# Nanobody mutations against a Streptomyces DksA C4-type domain protein

The target is a DksA C4-type domain-containing protein from Streptomyces, and the sequence used may be just one domain of it. The binding site consists mostly of strands and loops, with a small helical contribution.

Target sequence: MLAVSERVTGLNGAPDQTIWHKPVGRIVDEWQNIACSAEEGILSPRAKEDVPIRLDRENEAWCPDCLNLHRQQRRATTQEPPR

Starting binder, a 122-residue nanobody (VHH): QVQLQESGGGLVQAGGSLRLSCAKSGRTFRINIMGWFRQAPGKEREFVAAIFVYNGITNYADSVKGRFTILRDKGMNTAYLQMNSLEPEDTAVYYCAARDPRNSKGDEMDFWGQGTQVTVSS

Structure prediction before any mutation:
Amino acid sequence: MLAVSERVTGLNGAPDQTIWHKPVGRIVDEWQNIACSAEEGILSPRAKEDVPIRLDRENEAWCPDCLNLHRQQRRATTQEPPR
Amino acid sequence: QVQLQESGGGLVQAGGSLRLSCAKSGRTFRINIMGWFRQAPGKEREFVAAIFVYNGITNYADSVKGRFTILRDKGMNTAYLQMNSLEPEDTAVYYCAARDPRNSKGDEMDFWGQGTQVTVSS
Repeated sequence: MLAVSERVTGLNGAPDQTIWHKPVGRIVDEWQNIACSAEEGILSPRAKEDVPIRLDRENEAWCPDCLNLHRQQRRATTQEPPR
Repeated sequence: QVQLQESGGGLVQAGGSLRLSCAKSGRTFRINIMGWFRQAPGKEREFVAAIFVYNGITNYADSVKGRFTILRDKGMNTAYLQMNSLEPEDTAVYYCAARDPRNSKGDEMDFWGQGTQVTVSS
């Protein structure tokens, strides 16, 4: 899935976490809109990547809402929409 | 504007348990980490516990590890601090805090609650 990363700095020496989001539209003024929020996004994002749905690295996760929206979109393009 | 409101503080005997709650309101801001801090009289505010919002990974100050548990309610922007085996040294004002994902600087928290007093008697 094409994704954009959010780095979350850990507290008290905890390792940073990388959170993958579904991007919406192009970057405008260093701002990347993301699917899980109509009003929020990522400032100065790193390059978008094609990220596997199953993550196998430590300190990475999908935003659950972005992942759910991706799955709903796949269902809509391959079969009738859910009720 | 994110607002944080703590509840659940009070007086408890040593060895007892208490659960603090922190409710987030203000629907326009997403947060990516929530945490608890505390400040005893005459001391600097110190880190207690944190939870990464998206994956639920937690970390704790050494002084509370094994006694305190930070929890998050899925679908309801609420964090909890379960405090077990309380000691007089845990007496402090406890603050909930959250970070704005648009501010990527270091260890700073962007939003703070008003604080709730926890008092542990001998």

Numbering is sequential along each chain and follows no antibody scheme. All structures and binding changes here come from a structure prediction model, not from measurement. Each mutant is built on and compared with the baseline, the best design so far. Mutations are always in the binder.

## 1. R30K

R30, in CDR1, forms salt bridges with target E6 and E40, and its backbone hydrogen-bonds to E40. Incorporating R30K is predicted to reduce affinity, so the starting design remains the baseline.

The model cannot place this mutant reliably. Lysine keeps the charge, which suggests that arginine's reach and broad guanidinium group also matter.

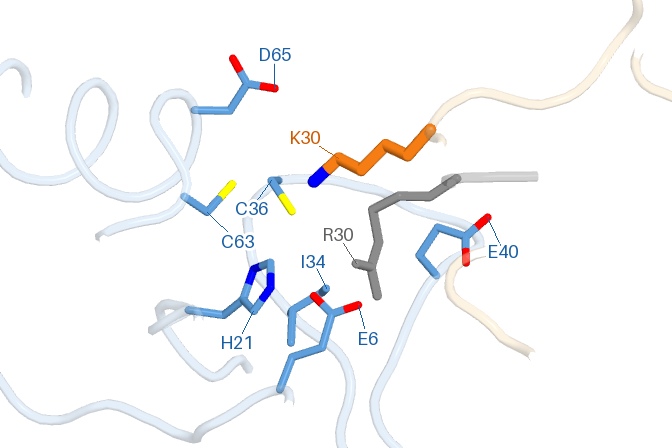
R30K near target E6, E40 and D65, with the old side chain gray, the new one orange and target residues blue. Throughout, dashed lines are the polar contacts of just the one model drawn; the text goes by what most predictions agree on, which may be fewer bonds.

## 2. T28N, N32I, G106T

In CDR1, T28 grazes target E40, while N32 hydrogen-bonds to E6 and rests against V8. G106, in CDR3, brushes target T9. As long as these mutations are included, the binder is expected to track the baseline closely, and they are not kept.

I32 gives up the hydrogen bond but touches target V8 and I19, while N28 and T106 stay peripheral. Added nonpolar contact may offset the polar loss.

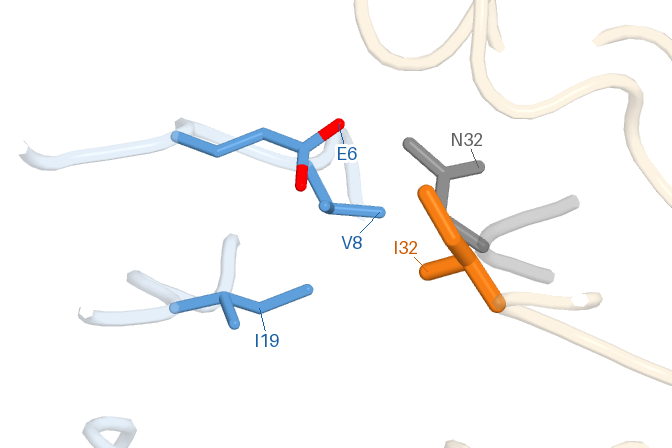
N32I beside target E6, V8 and I19.

## 3. I57L, R99K, G106K

I57, in CDR2, lightly touches target Q17. In CDR3, R99 hydrogen-bonds to the backbone of target T9, which G106 skims. Computationally, this mutant binds unfavorably compared with the baseline and is dropped.

No dependable pose emerges. The shorter K99 may miss the target backbone, but the three effects cannot be separated.

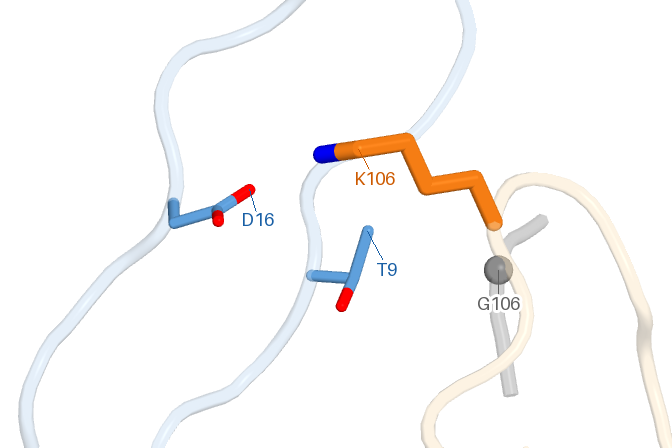
G106K, overlaid on the baseline pose, near target T9 and D16.

## 4. F29L, R30M, R102Y

F29 grazes target E40, R30 pairs with target E6 and E40, and R102 in CDR3 lies against target W31. Once these mutations are introduced, the predicted interaction weakens sharply, so the baseline stands.

The binding geometry is uncertain. Methionine cannot form salt bridges, making R30M a plausible, though not isolated, cause.

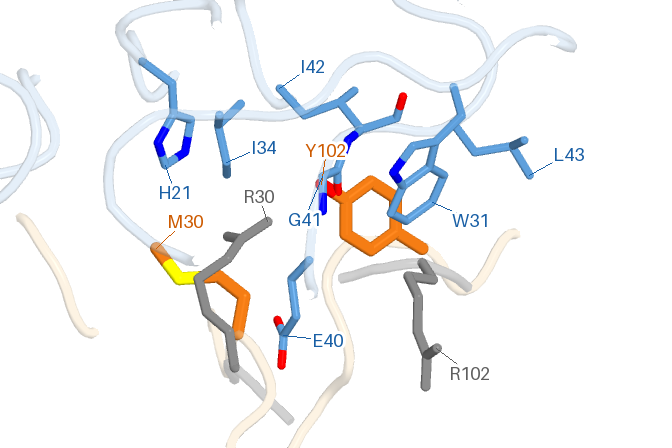
R30M and R102Y, overlaid on the baseline pose, near target W31, I34 and E40.

## 5. T28I, F29L, N32T

T28 and F29 sit at the fringe by target E40, and N32 contacts target E6 and V8. Carrying these mutations, the binder is predicted to attach with about equal firmness, and the baseline is unchanged.

T32 keeps the V8 contact without the E6 hydrogen bond. As in mutant 2, binder I33 gains target V8 and binder R102 leaves target W31, so the W31 contact looks dispensable. F29L is tolerated here, making it a less likely culprit in mutant 4.

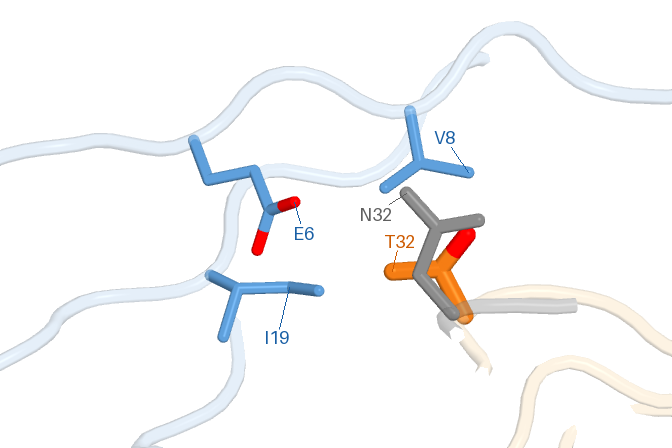
N32T beside target E6, V8 and I19.

## 6. F52Y, R102F

F52, in CDR2, lies against target V8, G10 and Q17, and R102 touches target W31. Incorporating F52Y and R102F is expected to lower affinity, and neither is kept.

The model settles on no clear pose. Since the W31 contact seems expendable, tyrosine's hydroxyl may fit poorly at 52, although R102F could contribute.

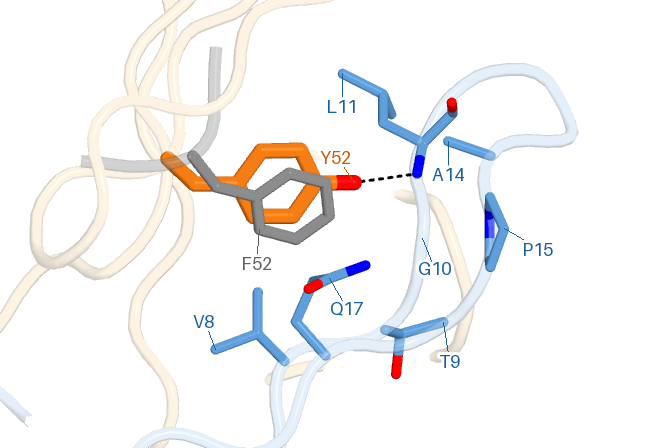
F52Y among target V8, G10 and Q17.

## 7. S104N

S104, in CDR3, only just reaches target R7. As long as S104N is included, the binder is predicted to outbind the baseline, and this mutant becomes the new baseline.

N104 hydrogen-bonds to both the backbone and the side chain of target T9. The longer amide probably reaches partners that serine misses in this design.

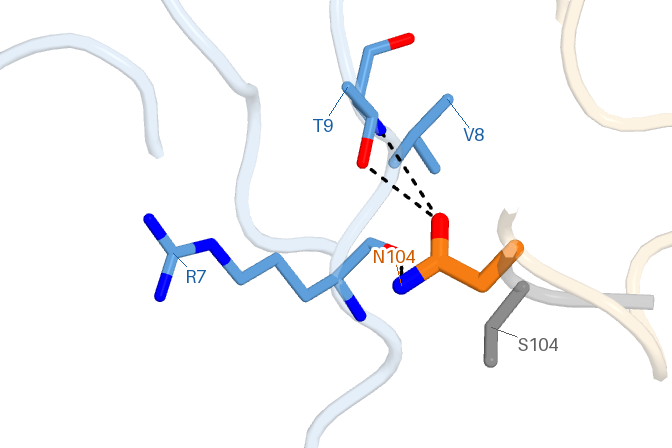
S104N beside target R7, V8 and T9.

## 8. P101S

P101, in CDR3, has only a glancing contact with target E6. Computationally, the binder carrying P101S binds less well than the baseline, so proline stays.

S101 grazes E6 just as lightly, and the contacts do not explain the loss. Proline may help hold the loop in shape.

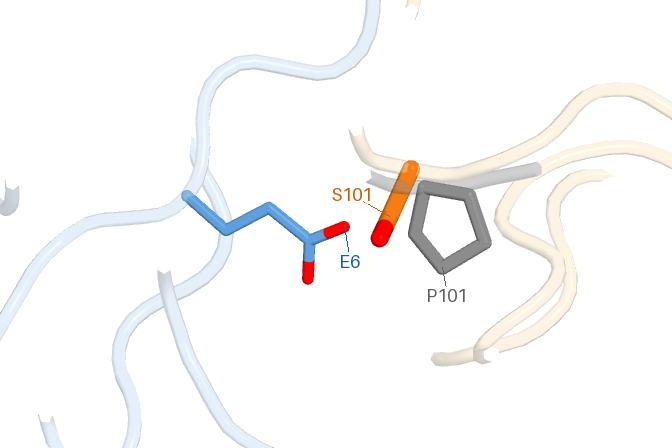
P101S near target E6.

## 9. N32R, N104S, D107E

N32 contacts target E6 and V8, N104 hydrogen-bonds to target T9, and D107 in CDR3 skims target G10, L11 and N12. Once these mutations are introduced, the modelled interaction strengthens. All three enter the baseline, returning position 104 to serine.

R32 forms salt bridges with target E6 and E40 and lies along V8 and I19. E107 touches target T9, S104 has no lasting contact, and binder R30 now pairs with target D65. Arginine seems well suited to position 32, offering a long aliphatic stem to the nonpolar residues and a charged tip to the acids, though its share of the gain is not isolated.

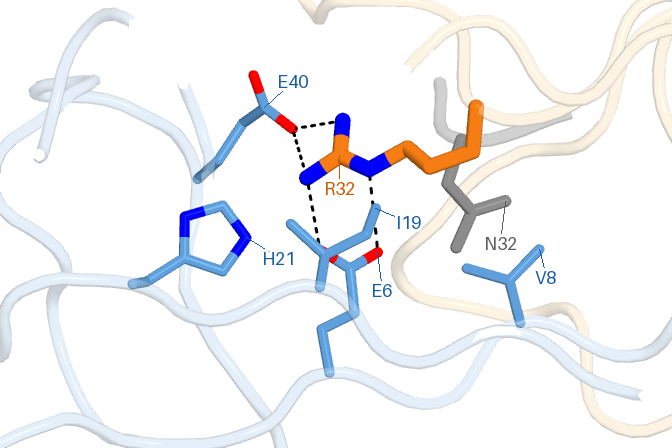
N32R among target E6, V8, I19 and E40.

## 10. R32I, F52K, N59L

R32 bridges target E6 and E40, and F52 covers target V8, Q17 and I19. N59, in CDR2, hydrogen-bonds to the backbone of target L11 and touches A14. Carrying these mutations, the binder is predicted to attach far less firmly, and the mutant is discarded.

No reliable pose results. Any of the three could hurt: I32 cannot form salt bridges, K52 brings charge to a largely nonpolar patch, and the L59 side chain cannot hydrogen-bond.

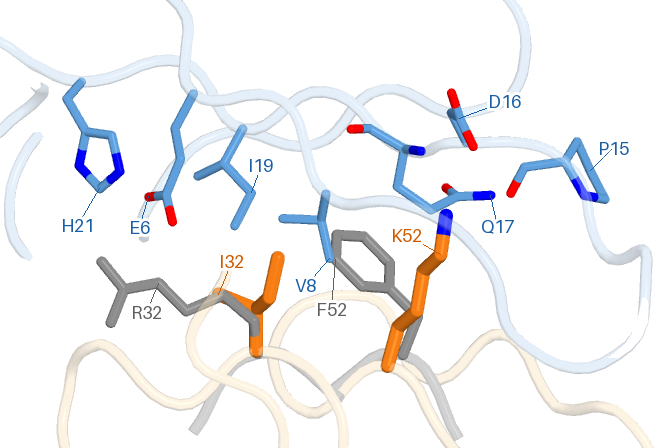
R32I and F52K, overlaid on the baseline pose, near target E6, V8, Q17 and I19.

## 11. Y54N, R99K

Y54, in CDR2, spans target I19, C63 and P64, while R99 touches target T9 and hydrogen-bonds to its backbone. Incorporating Y54N and R99K is predicted to reduce affinity, so neither carries forward.

N54 retains only I19, and K99 has no stable contact. Both replacements probably lack the reach of the originals, consistent with R99K in mutant 3.

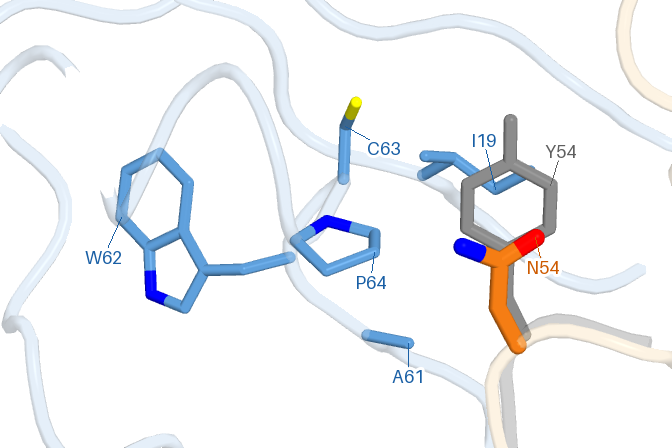
Y54N near target I19, C63 and P64.

## 12. R32N, N55T, G106A

R32 pairs with target E6 and E40, N55 in CDR2 hydrogen-bonds to target Q17, and G106 brushes target T9. As long as these mutations are included, the binder is expected to underperform the baseline, which stays in place.

T55 preserves the Q17 hydrogen bond and A106 remains marginal. N32 contacts target E6 and V8 but loses I19 and the salt bridges, the likeliest cost. Binder R30 shifts from target D65 back to E6 and E40, apparently without making up the difference.

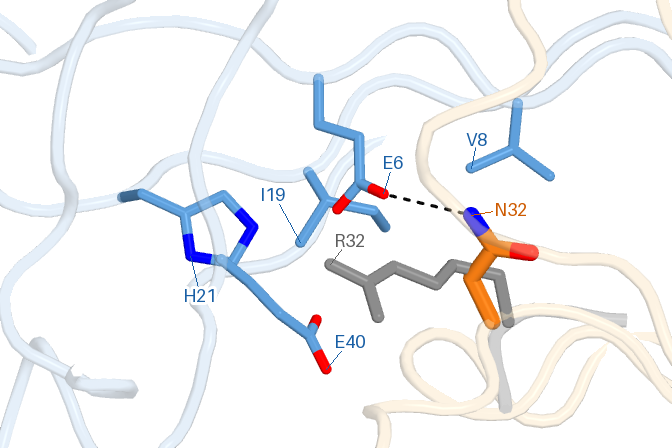
R32N among target E6, V8, I19 and E40.

## 13. R32N, D100S

R32 contacts target E6, V8, I19 and E40, whereas D100 in CDR3 has no consistent target partner. Computationally, this mutant binds unfavorably compared with the baseline and is set aside.

N32 again reaches only E6 and V8, and S100 stays off the target. The shared R32N in mutants 12 and 13 points to position 32, although D100S could affect loop shape.

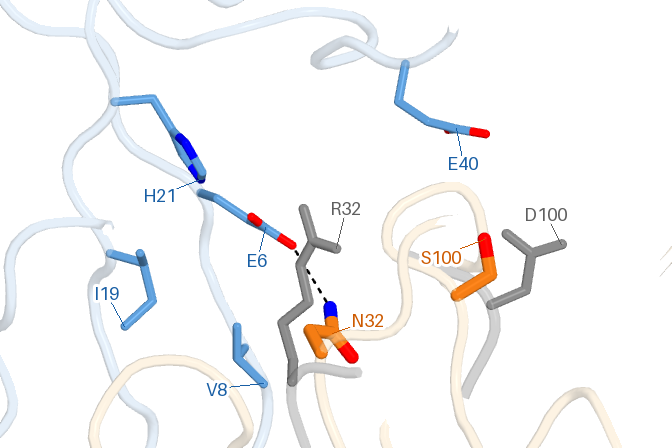
R32N and D100S, with target E6, V8, I19 and E40.

## 14. F52L, N59G

F52 covers target V8, Q17 and I19, and N59 contacts target A14 and the L11 backbone. Once F52L and N59G are introduced, the predicted interaction weakens greatly, and both are rejected.

The model finds no convincing placement. Leucine offers less surface than the aromatic ring, and glycine removes the hydrogen-bonding amide. Either loss may be responsible.

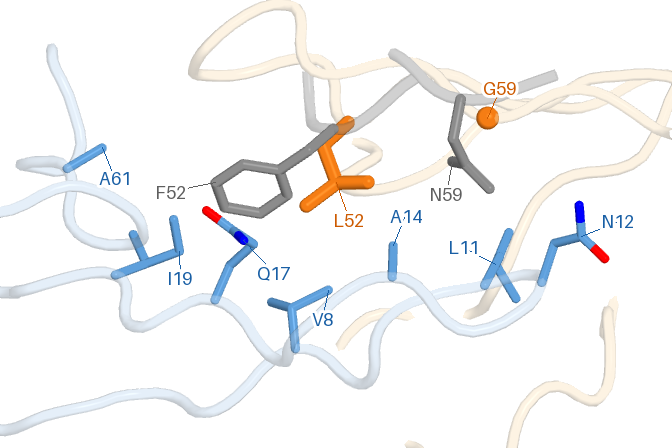
F52L and N59G near target V8, L11, A14, Q17 and I19.

## 15. R32L, N55R

R32 bridges target E6 and E40, and N55 hydrogen-bonds to target Q17. Carrying R32L and N55R, the binder is expected to attach much less firmly, so the baseline holds.

The pose is unresolved. Leucine cannot pair with the acids, and arginine may be too large for position 55.

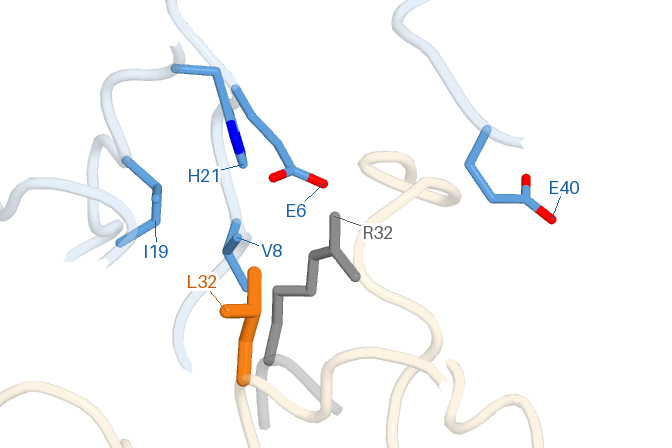
R32L among target E6, V8, I19 and E40.

## 16. N55Y

The amide of N55 hydrogen-bonds to target Q17. Incorporating N55Y is predicted to reduce affinity markedly, and asparagine stays.

Y55 touches target A61 and hydrogen-bonds to the W62 backbone, but the Q17 bond disappears and binder R32 loses target I19. These new contacts seem a poor trade, suggesting that position 55 suits a small polar residue that can engage Q17.

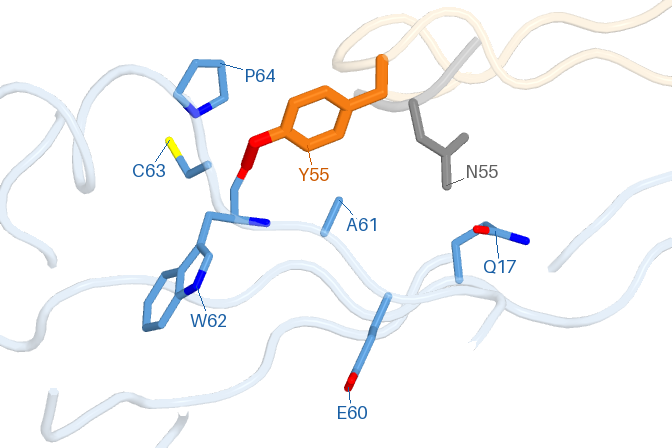
N55Y near target Q17, A61 and W62.

## 17. R32M

R32 lies along target V8 and I19 and forms salt bridges with E6 and E40. As long as R32M is included, the binder is predicted to fall far short of the baseline, so arginine stays.

M32 holds no steady contact, and binder R30 loses target D65. A new salt bridge from binder R102 to target E40 does not compensate. This single mutation isolates position 32 and suggests that a long side chain without the charged tip is not enough.

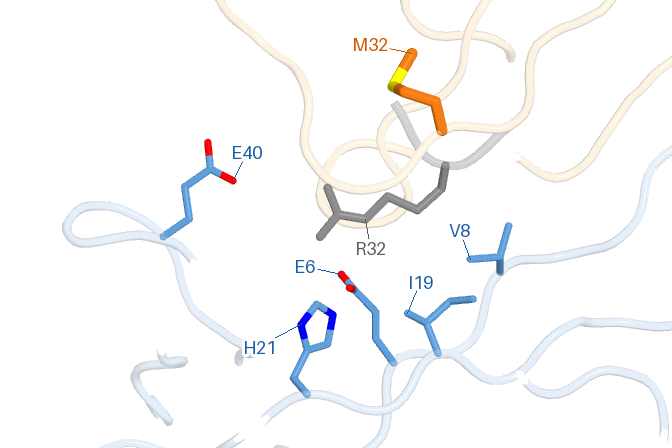
R32M among target E6, V8, I19 and E40.

## 18. R30F, I33H, G106S

R30 pairs with target D65, and its backbone hydrogen-bonds to E40. I33, in CDR1, touches target V8 and L11, and G106 skims target T9. Computationally, this mutant binds far less well than the baseline and is not kept.

F30 rests against target E40 with no salt bridge, H33 keeps only L11, and S106 makes no stable contact. Binder F47 and A50 also lose target L11. The missing charge and the disturbed hydrophobic cluster are both plausible causes.

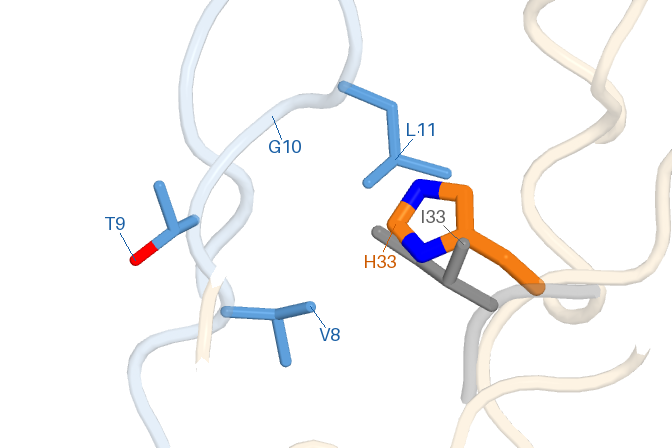
I33H near target V8, G10 and L11.

## 19. I57F, G106S

I57 makes only light contact with target Q17 and N59, as does G106 with target T9. Once I57F and G106S are introduced, the predicted interaction strengthens, and both join the baseline.

F57 lies against target P15 and Q17, while S106 remains marginal. Binder N55 and S104 gain hydrogen bonds to the backbones of target E60 and R7, respectively, and binder F37 replaces I33 against target L11. The ring's broader surface probably helps, though S106 may contribute by reshaping CDR3.

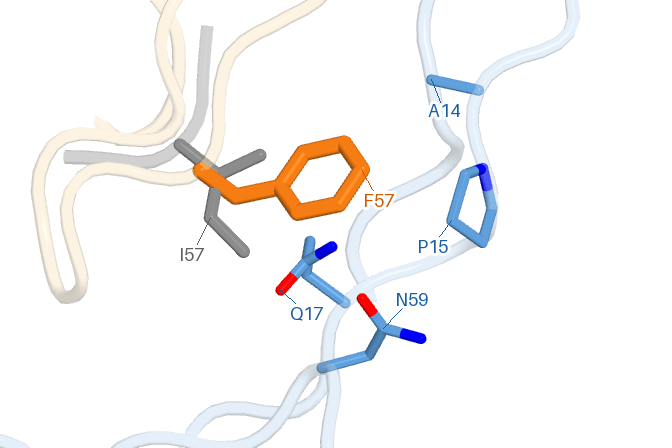
I57F beside target A14, P15 and Q17.

## What the target wants

Mutant 19 is the best design overall. It differs from the start by N32R, I57F, G106S and D107E, and is predicted to bind far better, with a confidently modelled interface.

Final sequence: QVQLQESGGGLVQAGGSLRLSCAKSGRTFRIRIMGWFRQAPGKEREFVAAIFVYNGFTNYADSVKGRFTILRDKGMNTAYLQMNSLEPEDTAVYYCAARDPRNSKSEEMDFWGQGTQVTVSS

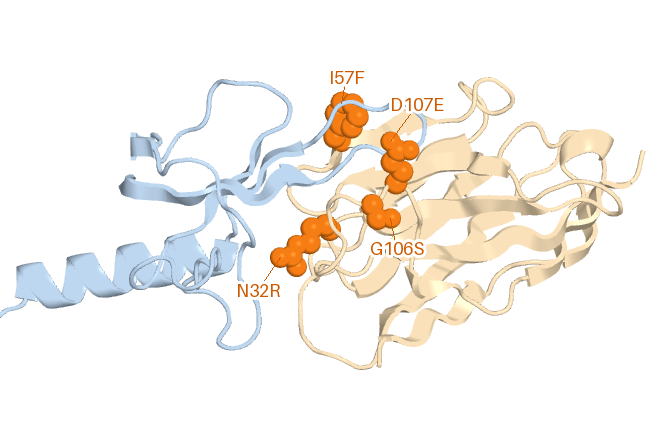
The final complex, with the target pale blue, the binder pale orange and side chains that differ from the start as orange spheres.

The predictions favor arginine at binder positions 30 and 32, facing the target's acidic residues. R32 bridges E6 and E40 while covering V8 and I19, and R30 pairs with D65.

They also favor aromatic side chains in CDR2: F52 against target V8, Q17 and I19, Y54 against I19, C63 and P64, and F57 against P15 and Q17. Support for each comes from combined mutations. Binder F37, F47, A50 and M109 give target L11 a nonpolar seat, and binder I33 touches target V8.

Polar groups complete the modelled interface. Binder N55 hydrogen-bonds to target Q17 and the E60 backbone, and binder N59 to the L11 backbone. In CDR3, R99, S104 and K105 engage the target stretch from R7 to T9, with P101 possibly shaping the loop.

The predictions argue against replacing R30 or R32, adding bulk at 55, or swapping P101 for serine. Less directly, they disfavor lysine at 99 and changes to F52, Y54 or N59.